The target is a pentatricopeptide repeat-containing protein from Coptis chinensis.

Target sequence, possibly a single domain of the protein: MPKKSVVSWNTMISGLAYNGQGKLGLEMFERMSVDLNDATFVGALACCAHTGMVPKGLELLFFMTEKYKIKPRLEHYGCMVDLLGRTGCVKEALELIKGMPMMPNAAIYGVQFAFACRKYMDI

Starting nanobody (VHH), numbered sequentially rather than by an antibody scheme: QVQLVESGGGLVQPGGSLRLSCVDSRSIISSHINNWYRQAPGKERELVAALFVDGSTSYADSVKGRFTISRDNAKNTVYLQMRDLKPEDTAVYYCNLWDPARGRPLPWGQGTQVTVSS

Here is the predicted structure of the unmutated complex.
Amino acid sequence: MPKKSVVSWNTMISGLAYNGQGKLGLEMFERMSVDLNDATFVGALACCAHTGMVPKGLELLFFMTEKYKIKPRLEHYGCMVDLLGRTGCVKEALELIKGMPMMPNAAIYGVQFAFACRKYMDI
Amino acid sequence: QVQLVESGGGLVQPGGSLRLSCVDSRSIISSHINNWYRQAPGKERELVAALFVDGSTSYADSVKGRFTISRDNAKNTVYLQMRDLKPEDTAVYYCNLWDPARGRPLPWGQGTQVTVSS
């Protein structure tokens, strides 16, 4: 009987995010006792984005960087920007994009542009 | 300008106690994740304790039950109460405020040395 691998855990967490079960995905993340990797955090952050859990997403980003010493990649920032955007946290999303240590991708630029257009039209 | 000033370190015998203090001159501890790290010679800096904006806490397994993080918003100060100190706790201790809006820590201070030896 093969043991449940990090790949298996990551697949389940990501699947739960995309099937509207993001809270269950986060519960599975917290039960993981194996070594986490960057793909694990993509799944967990996607769960936060799909459920709108801003404080939890920020805590996960903190643990990822400060406890696990995993440098966020573009995918992680994308999940956080998506979370902040979906929940109307425009200032927070723009601050995060401004502070990213790498170049945003087209998806993140699209979110930034949409926020800029909204701000312009709201003035 | 230096934003964080750590103090309270020193030489202590095994089983002893110390309380570390971290003064934040910008009065932002209530809006940031308050945390303590330590760095032993030749090792990576490791997270020791975190106090989240909602008041919940997290500790490294090696210090659970012995260390307590807290804050005093009126004094703009973050504390680390350390009890039952062990030689493996010997390190430079750093406080930090992690900025949830930017997803990163603030610049580091100089830290405070804790030495546990008989």
């Amino acid at each position: 009987m093969p043991k449940k691998s990090v790949v298996s855990w990551n697949t389940m967490i990501s699947g739960l995010a995309y099937n509207g079960q993001g809270k269950l995905g986060l519960e599975m993340f917290e039960r993981m006792s194996v070594d986490l990797n960057d793909a694990t955090f993509v799944g967990a952050l996607a769960c936060c984005a799909h459920t709108g859990m801003v404080p939890k997403g920020l805590e996960l980003l903190f643990f990822m960087t400060e406890k696990y010493k995993i440098k966020p990649r573009l995918e992680h920032y994308g999940c956080m920007v998506d979370l902040l955007g979906r929940t109307g946290c425009v200032k927070e999303a723009l601050e995060l994009i401004k502070g990213m240590p790498m170049m945003p991708n087209a998806a993140i630029y699209g979110v930034q542009f949409a926020f800029a257009c909204r701000k312009y039209m709201d003035i | 300008q230096v934003q964080l000033v750590e103090s309270g370190g020193g030489l202590v015998q095994p089983g002893g106690s110390l309380r570390l203090s971290c003064v934040d001159s910008r009065s932002i501890i209530s809006s940031h994740i308050n945390n303590w790290y330590r760095q032993a010679p030749g090792k990576e800096r490791e997270l020791v304790a975190a106090l989240f904006v909602d008041g919940s806490t997290s500790y490294a397994d090696s210090v659970k039950g012995r260390f307590t993080i807290s804050r005093d918003n009126a004094k703009n100060t973050v504390y680390l109460q350390m009890r039952d100190l062990k030689p493996e706790d010997t390190a430079v201790y750093y406080c930090n405020l992690w900025d949830p809006a930017r997803g990163r820590p603030l610049p580091w201070g100089q830290g405070t040395q804790v030495t546990v030896s008989s």

All structures and binding outcomes described here are computed predictions, not measurements.

When Pro100Val is introduced into CDR3 of the starting nanobody, which serves as the initial reference, predicted binding is essentially unchanged. The proline only grazes Leu58 in a helix of the target, whereas the branched valine packs against it. This closer hydrophobic contact brings no evident benefit, and Pro100 stays.

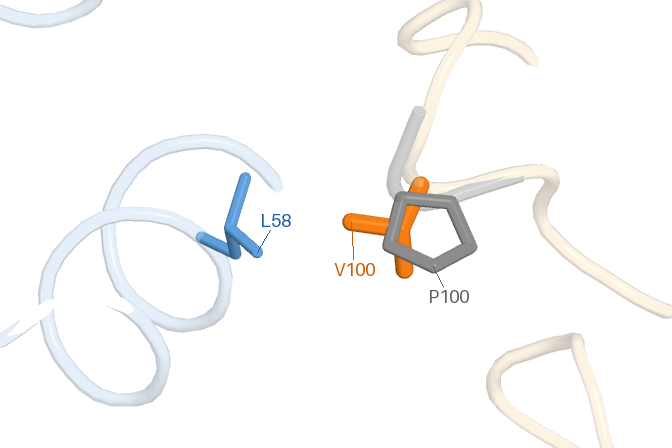
Pro100Val beside target Leu58, with the old side chain in gray, the new one in orange and the target in blue. These views use one predicted model apiece and draw its polar contacts as dashes; the discussion ignores those that don't recur across predictions.

The joint effect of Ile33Tyr in CDR1 and Arg102Val in CDR3 is a large fall in predicted target engagement. In the reference, Ile33 rests on target Phe62 and Arg102 has no stable partner on the target. The mutant cannot be placed with confidence, so its contacts are unknown. A bulky tyrosine may crowd the target's ring, but the two changes are not tested apart, and neither is kept.

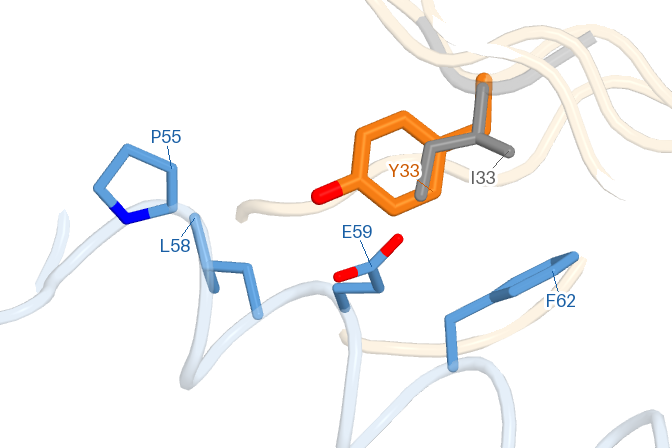
Ile33Tyr with target Pro55, Leu58, Glu59 and Phe62.

Between the reference and the Ala50Gly mutant, the better predicted binder is the reference. The methyl group of Ala50, in CDR2, also lies against target Phe62, and without it no reliable binding mode emerges. Glycine probably leaves a gap beside the ring and may loosen the local backbone. Alanine is retained.

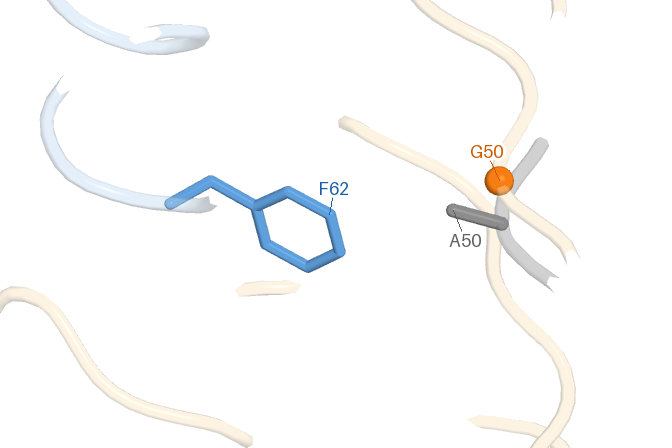
Ala50Gly beside target Phe62.

Compared with the reference, a mutant carrying Ile33Val in CDR1 and Ser56Lys in CDR2 is expected to bind much more weakly. Valine shortens a side chain that meets target Phe62, while lysine puts a positive charge where serine only brushes target Glu59. A salt bridge is conceivable, but the modelled complex is too uncertain to show one. Lost packing could explain the result, as could the lysine, and both changes are discarded.

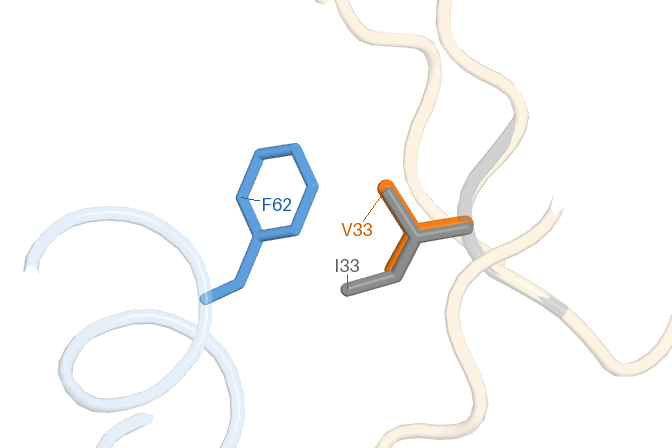
Ile33Val near target Phe62, with the mutant superimposed on the reference pose.

Introducing Phe52His and Asp54Phe together into CDR2 weakens predicted binding. Histidine keeps the contacts that Phe52 makes with target Glu59, Phe62 and Phe63. The new Phe54 replaces a negative charge close to target Glu59 and packs against target Pro55. These contacts look favorable and do not explain the loss, although the more polar histidine may suit the target's aromatic surface less well. The reference stands.

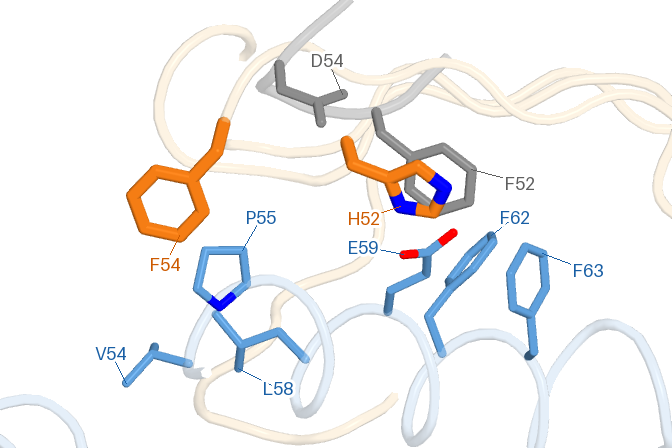
Phe52His and Asp54Phe with target Val54, Pro55, Leu58, Glu59, Phe62 and Phe63.

The effect of Pro105Val in CDR3 is an improvement in predicted engagement. Pro105 lies at the edge of contact with target Glu66, and the valine makes no steady contact at all, but nanobody Ala101 now packs against target Glu95. The benefit therefore seems indirect: releasing the backbone from the proline ring may let the loop settle differently. This mutant becomes the reference.

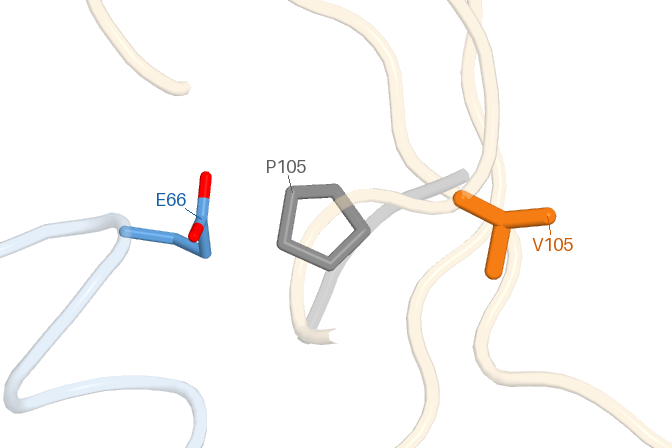
Pro105Val and target Glu66.

Of this reference and its Asn35Ala mutant, the mutant is predicted to bind better. Both side chains at this CDR1 position touch target Phe62, and a small nonpolar methyl group is plausibly a better neighbor for the ring than an amide, which is costly to withdraw from water. The gain comes even though nanobody Trp98 loses its hydrogen bond to target Glu66 in this model. Ala35 is carried forward with Val105.

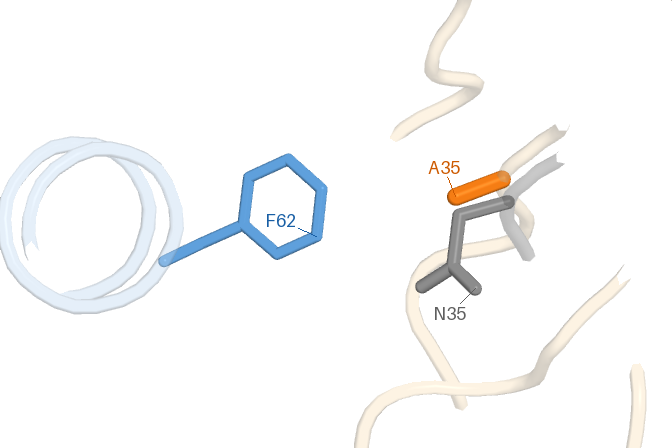
Asn35Ala beside target Phe62.

Against the updated reference, the Ala101Ser mutant is expected to bind about equally well. In this reference, Ala101 of CDR3 only skims target Glu95 and Leu96, whereas serine sits more closely against the glutamate. Tightening this marginal contact appears to matter little, and the change is not adopted.

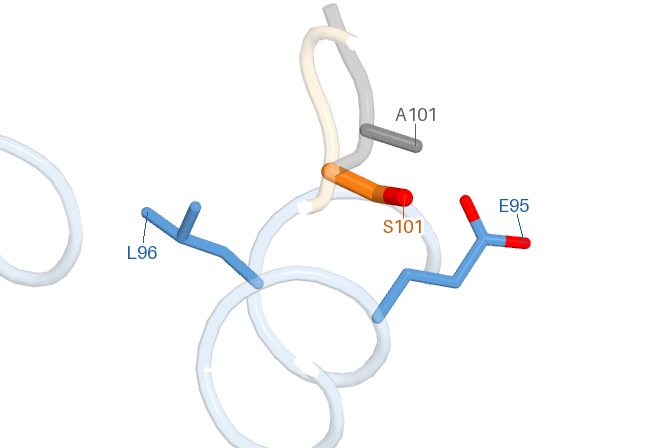
Ala101Ser with target Glu95 and Leu96.

When Ser56Ile and Ser58Gly are introduced together into CDR2, predicted binding is greatly weakened. Beforehand, Ser56 makes only glancing contact with target Glu59 and Ser58 lies against target Phe63; afterwards, the nanobody has no dependable placement. Removing the side chain at position 58 may cost packing, or the branched isoleucine may disturb the loop. The two effects cannot be separated, and both serines remain.

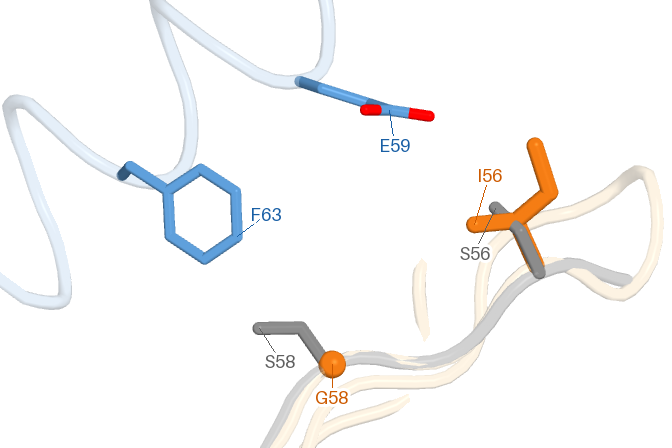
Ser56Ile and Ser58Gly near target Glu59 and Phe63, with the mutant superimposed on the reference pose.

The combined effect of Phe52Ile in CDR2 and Arg104Ser in CDR3 is reduced predicted engagement. Isoleucine still meets target Glu59 but no longer reaches target Phe62 or Phe63, while position 104 trades a faint contact with target Gly99 for one with target Glu66. Nanobody Asp54 loses its close approach to target Glu59 and settles against target Pro55. Lost aromatic packing is a likely cause, though this pair cannot establish it, and neither change is kept.

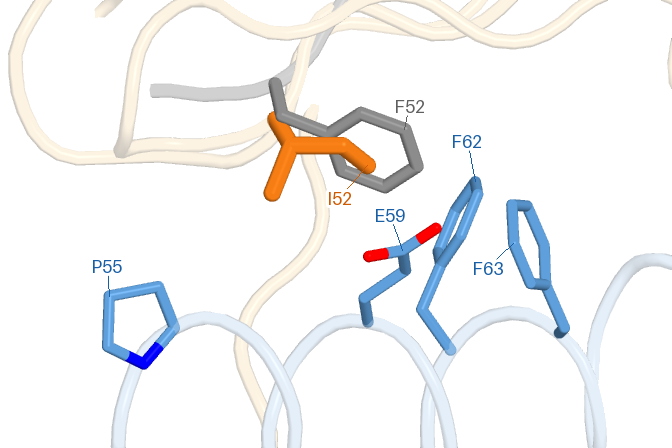
Phe52Ile with target Pro55, Glu59, Phe62 and Phe63.

Between the reference and the single mutant Phe52Gly, the prediction favors the reference. Glycine gives up the packing against target Glu59, Phe62 and Phe63. Nanobody Asp54 again exchanges its like-charged neighbor for target Pro55, but any relief of repulsion seems too small to make up for the missing ring. Phe52 stays.

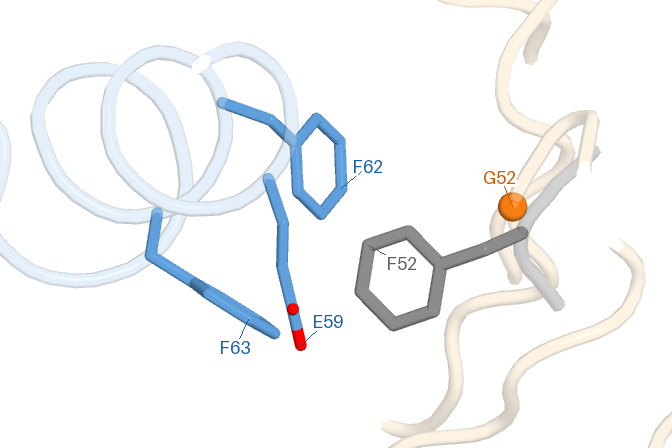
Phe52Gly with target Glu59, Phe62 and Phe63.

Relative to the reference, the Phe52Asn mutant is predicted to be a far weaker binder, and it is set aside. With the ring that spans target Glu59, Phe62 and Phe63 replaced, no convincing complex is found. A short polar amide may both forfeit that packing and resist burial, which would make it more damaging than glycine. All the substitutions tried here are consistent with a preference for a large, nonpolar aromatic side chain.

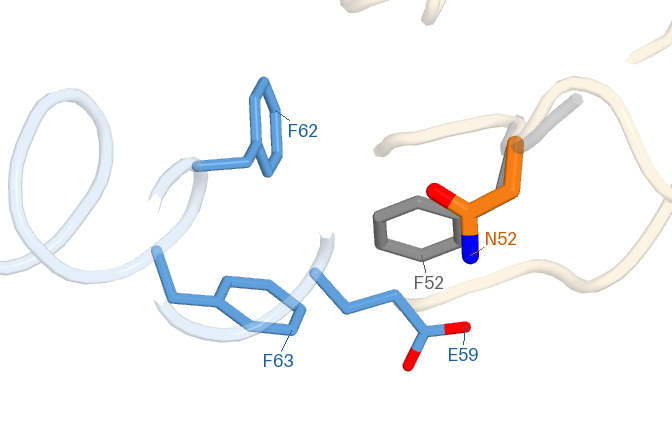
Phe52Asn near target Glu59, Phe62 and Phe63, with the mutant superimposed on the reference pose.

Introducing Ser58Phe into CDR2 and Gly103Ala into CDR3 improves predicted binding. Phe58 keeps the serine's contact with target Phe63 and extends to target Lys67, whose long aliphatic stem can accommodate a ring. Ala103 packs against target Leu61, whereas the glycine scarcely reached target Thr65. The close approach of nanobody Asp54 to target Glu59 also disappears. Either added nonpolar surface could contribute, and both changes enter the reference.

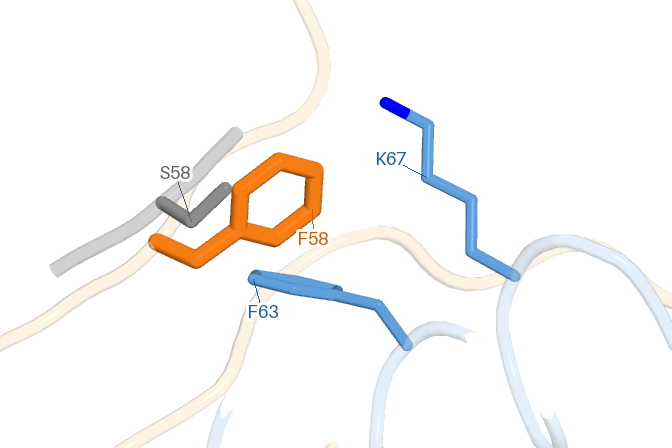
Ser58Phe with target Phe63 and Lys67.

The effect of Phe58Ile on this new reference is to lower predicted engagement. Isoleucine holds on to target Phe63 but loses target Lys67, and nanobody Phe52 also ceases to pack against target Phe63. Hydrophobicity alone thus seems insufficient: the broad ring may both reach further and support its aromatic neighbor. Phe58 is retained.

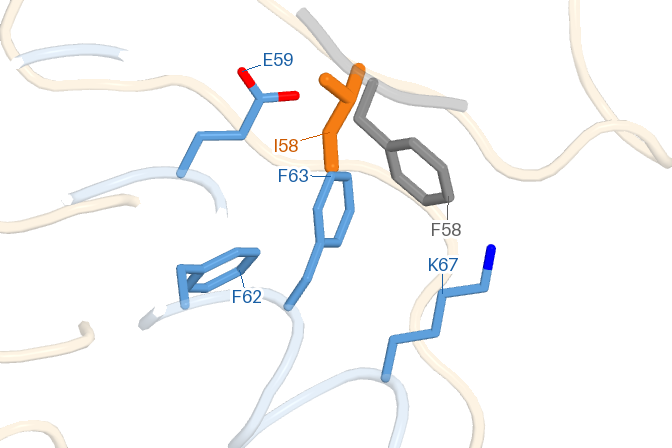
Phe58Ile with target Glu59, Phe62, Phe63 and Lys67.

Of the reference and the Ala50Phe mutant, the reference is by far the better predicted binder. Alanine fits against target Phe62, whereas the phenylalanine mutant yields no trustworthy arrangement, probably because its ring competes for the same space. Together with the glycine result, this suggests a site with room for a methyl group but not a ring. Ala50 stays.

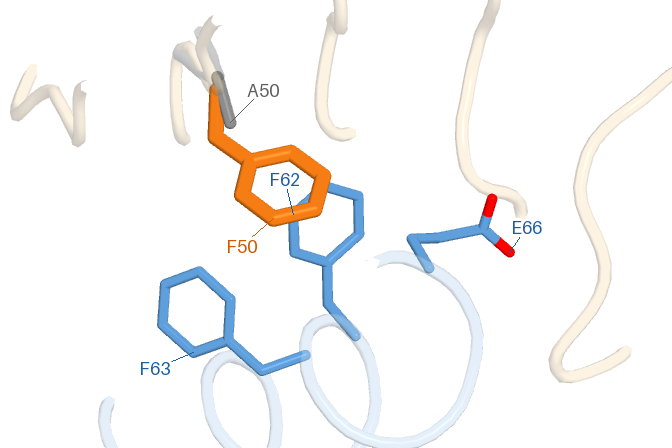
Ala50Phe near target Phe62, Phe63 and Glu66, with the mutant superimposed on the reference pose.

Compared with the reference, the Pro100Ala mutant is expected to be about as good a binder. Pro100 by now packs against target Leu58, while alanine only brushes that residue and target Leu96. Elsewhere, nanobody framework residue Leu47 gains a contact with target Glu66. As with valine earlier, position 100 appears tolerant, and the reference is unchanged.

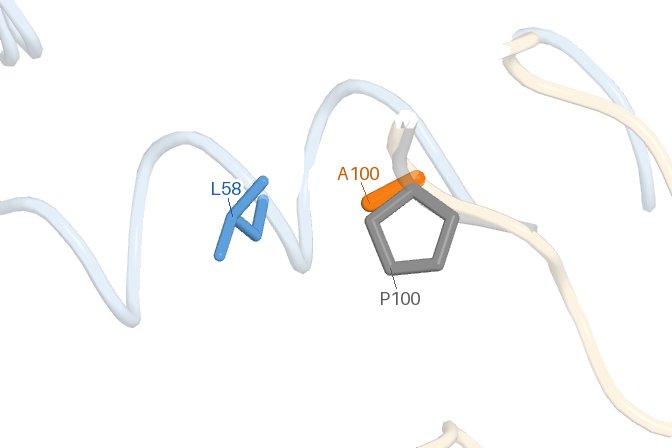
Pro100Ala beside target Leu58.

The best design carries Asn35Ala, Ser58Phe, Gly103Ala and Pro105Val. It is predicted to bind far better than the starting nanobody, although its interface is modelled with only moderate confidence.

Final sequence: QVQLVESGGGLVQPGGSLRLSCVDSRSIISSHINAWYRQAPGKERELVAALFVDGSTFYADSVKGRFTISRDNAKNTVYLQMRDLKPEDTAVYYCNLWDPARARVLPWGQGTQVTVSS

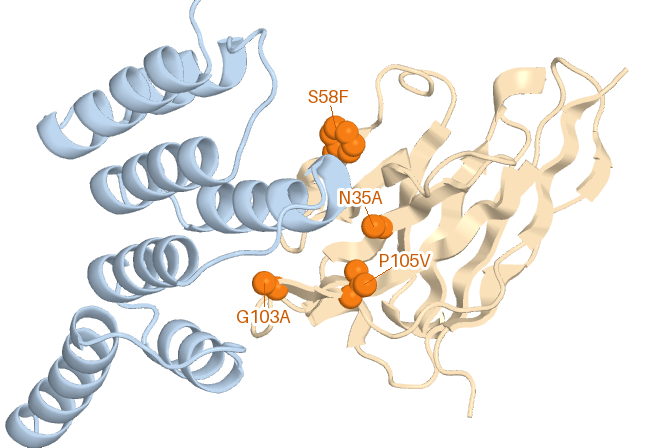
The whole final complex, with the target in pale blue, the nanobody in pale orange and the side chains that differ from the start as orange spheres.

Overall, the predictions favor a binder that fits nonpolar side chains closely around Phe62 and Phe63 on the target's helix. Target Phe62 is met by nanobody Ile33, Ala35, Leu47, Ala50, Phe52 and Trp98. Among these, alanine is preferred to asparagine at position 35 and to both glycine and phenylalanine at position 50. Isoleucine is the prudent choice at position 33, although its replacements are tested only alongside other changes. Nanobody positions 52 and 58 favor phenylalanine rings, which together cover target Phe63 and reach from target Glu59 to Lys67. Nanobody Tyr37 and Trp98 supply hydrogen bonds to target Glu66 in the final model, and Trp98 also to target Thr65, but neither position is varied.

In CDR3, the predictions favor valine over proline at position 105 and are compatible with an alanine at position 103 against target Leu61, while the small substitutions tried at positions 100 and 101 make little difference. They argue against removing or greatly enlarging the side chain at position 50, placing a smaller or more polar residue at position 52, and giving up the aromatic ring at position 58.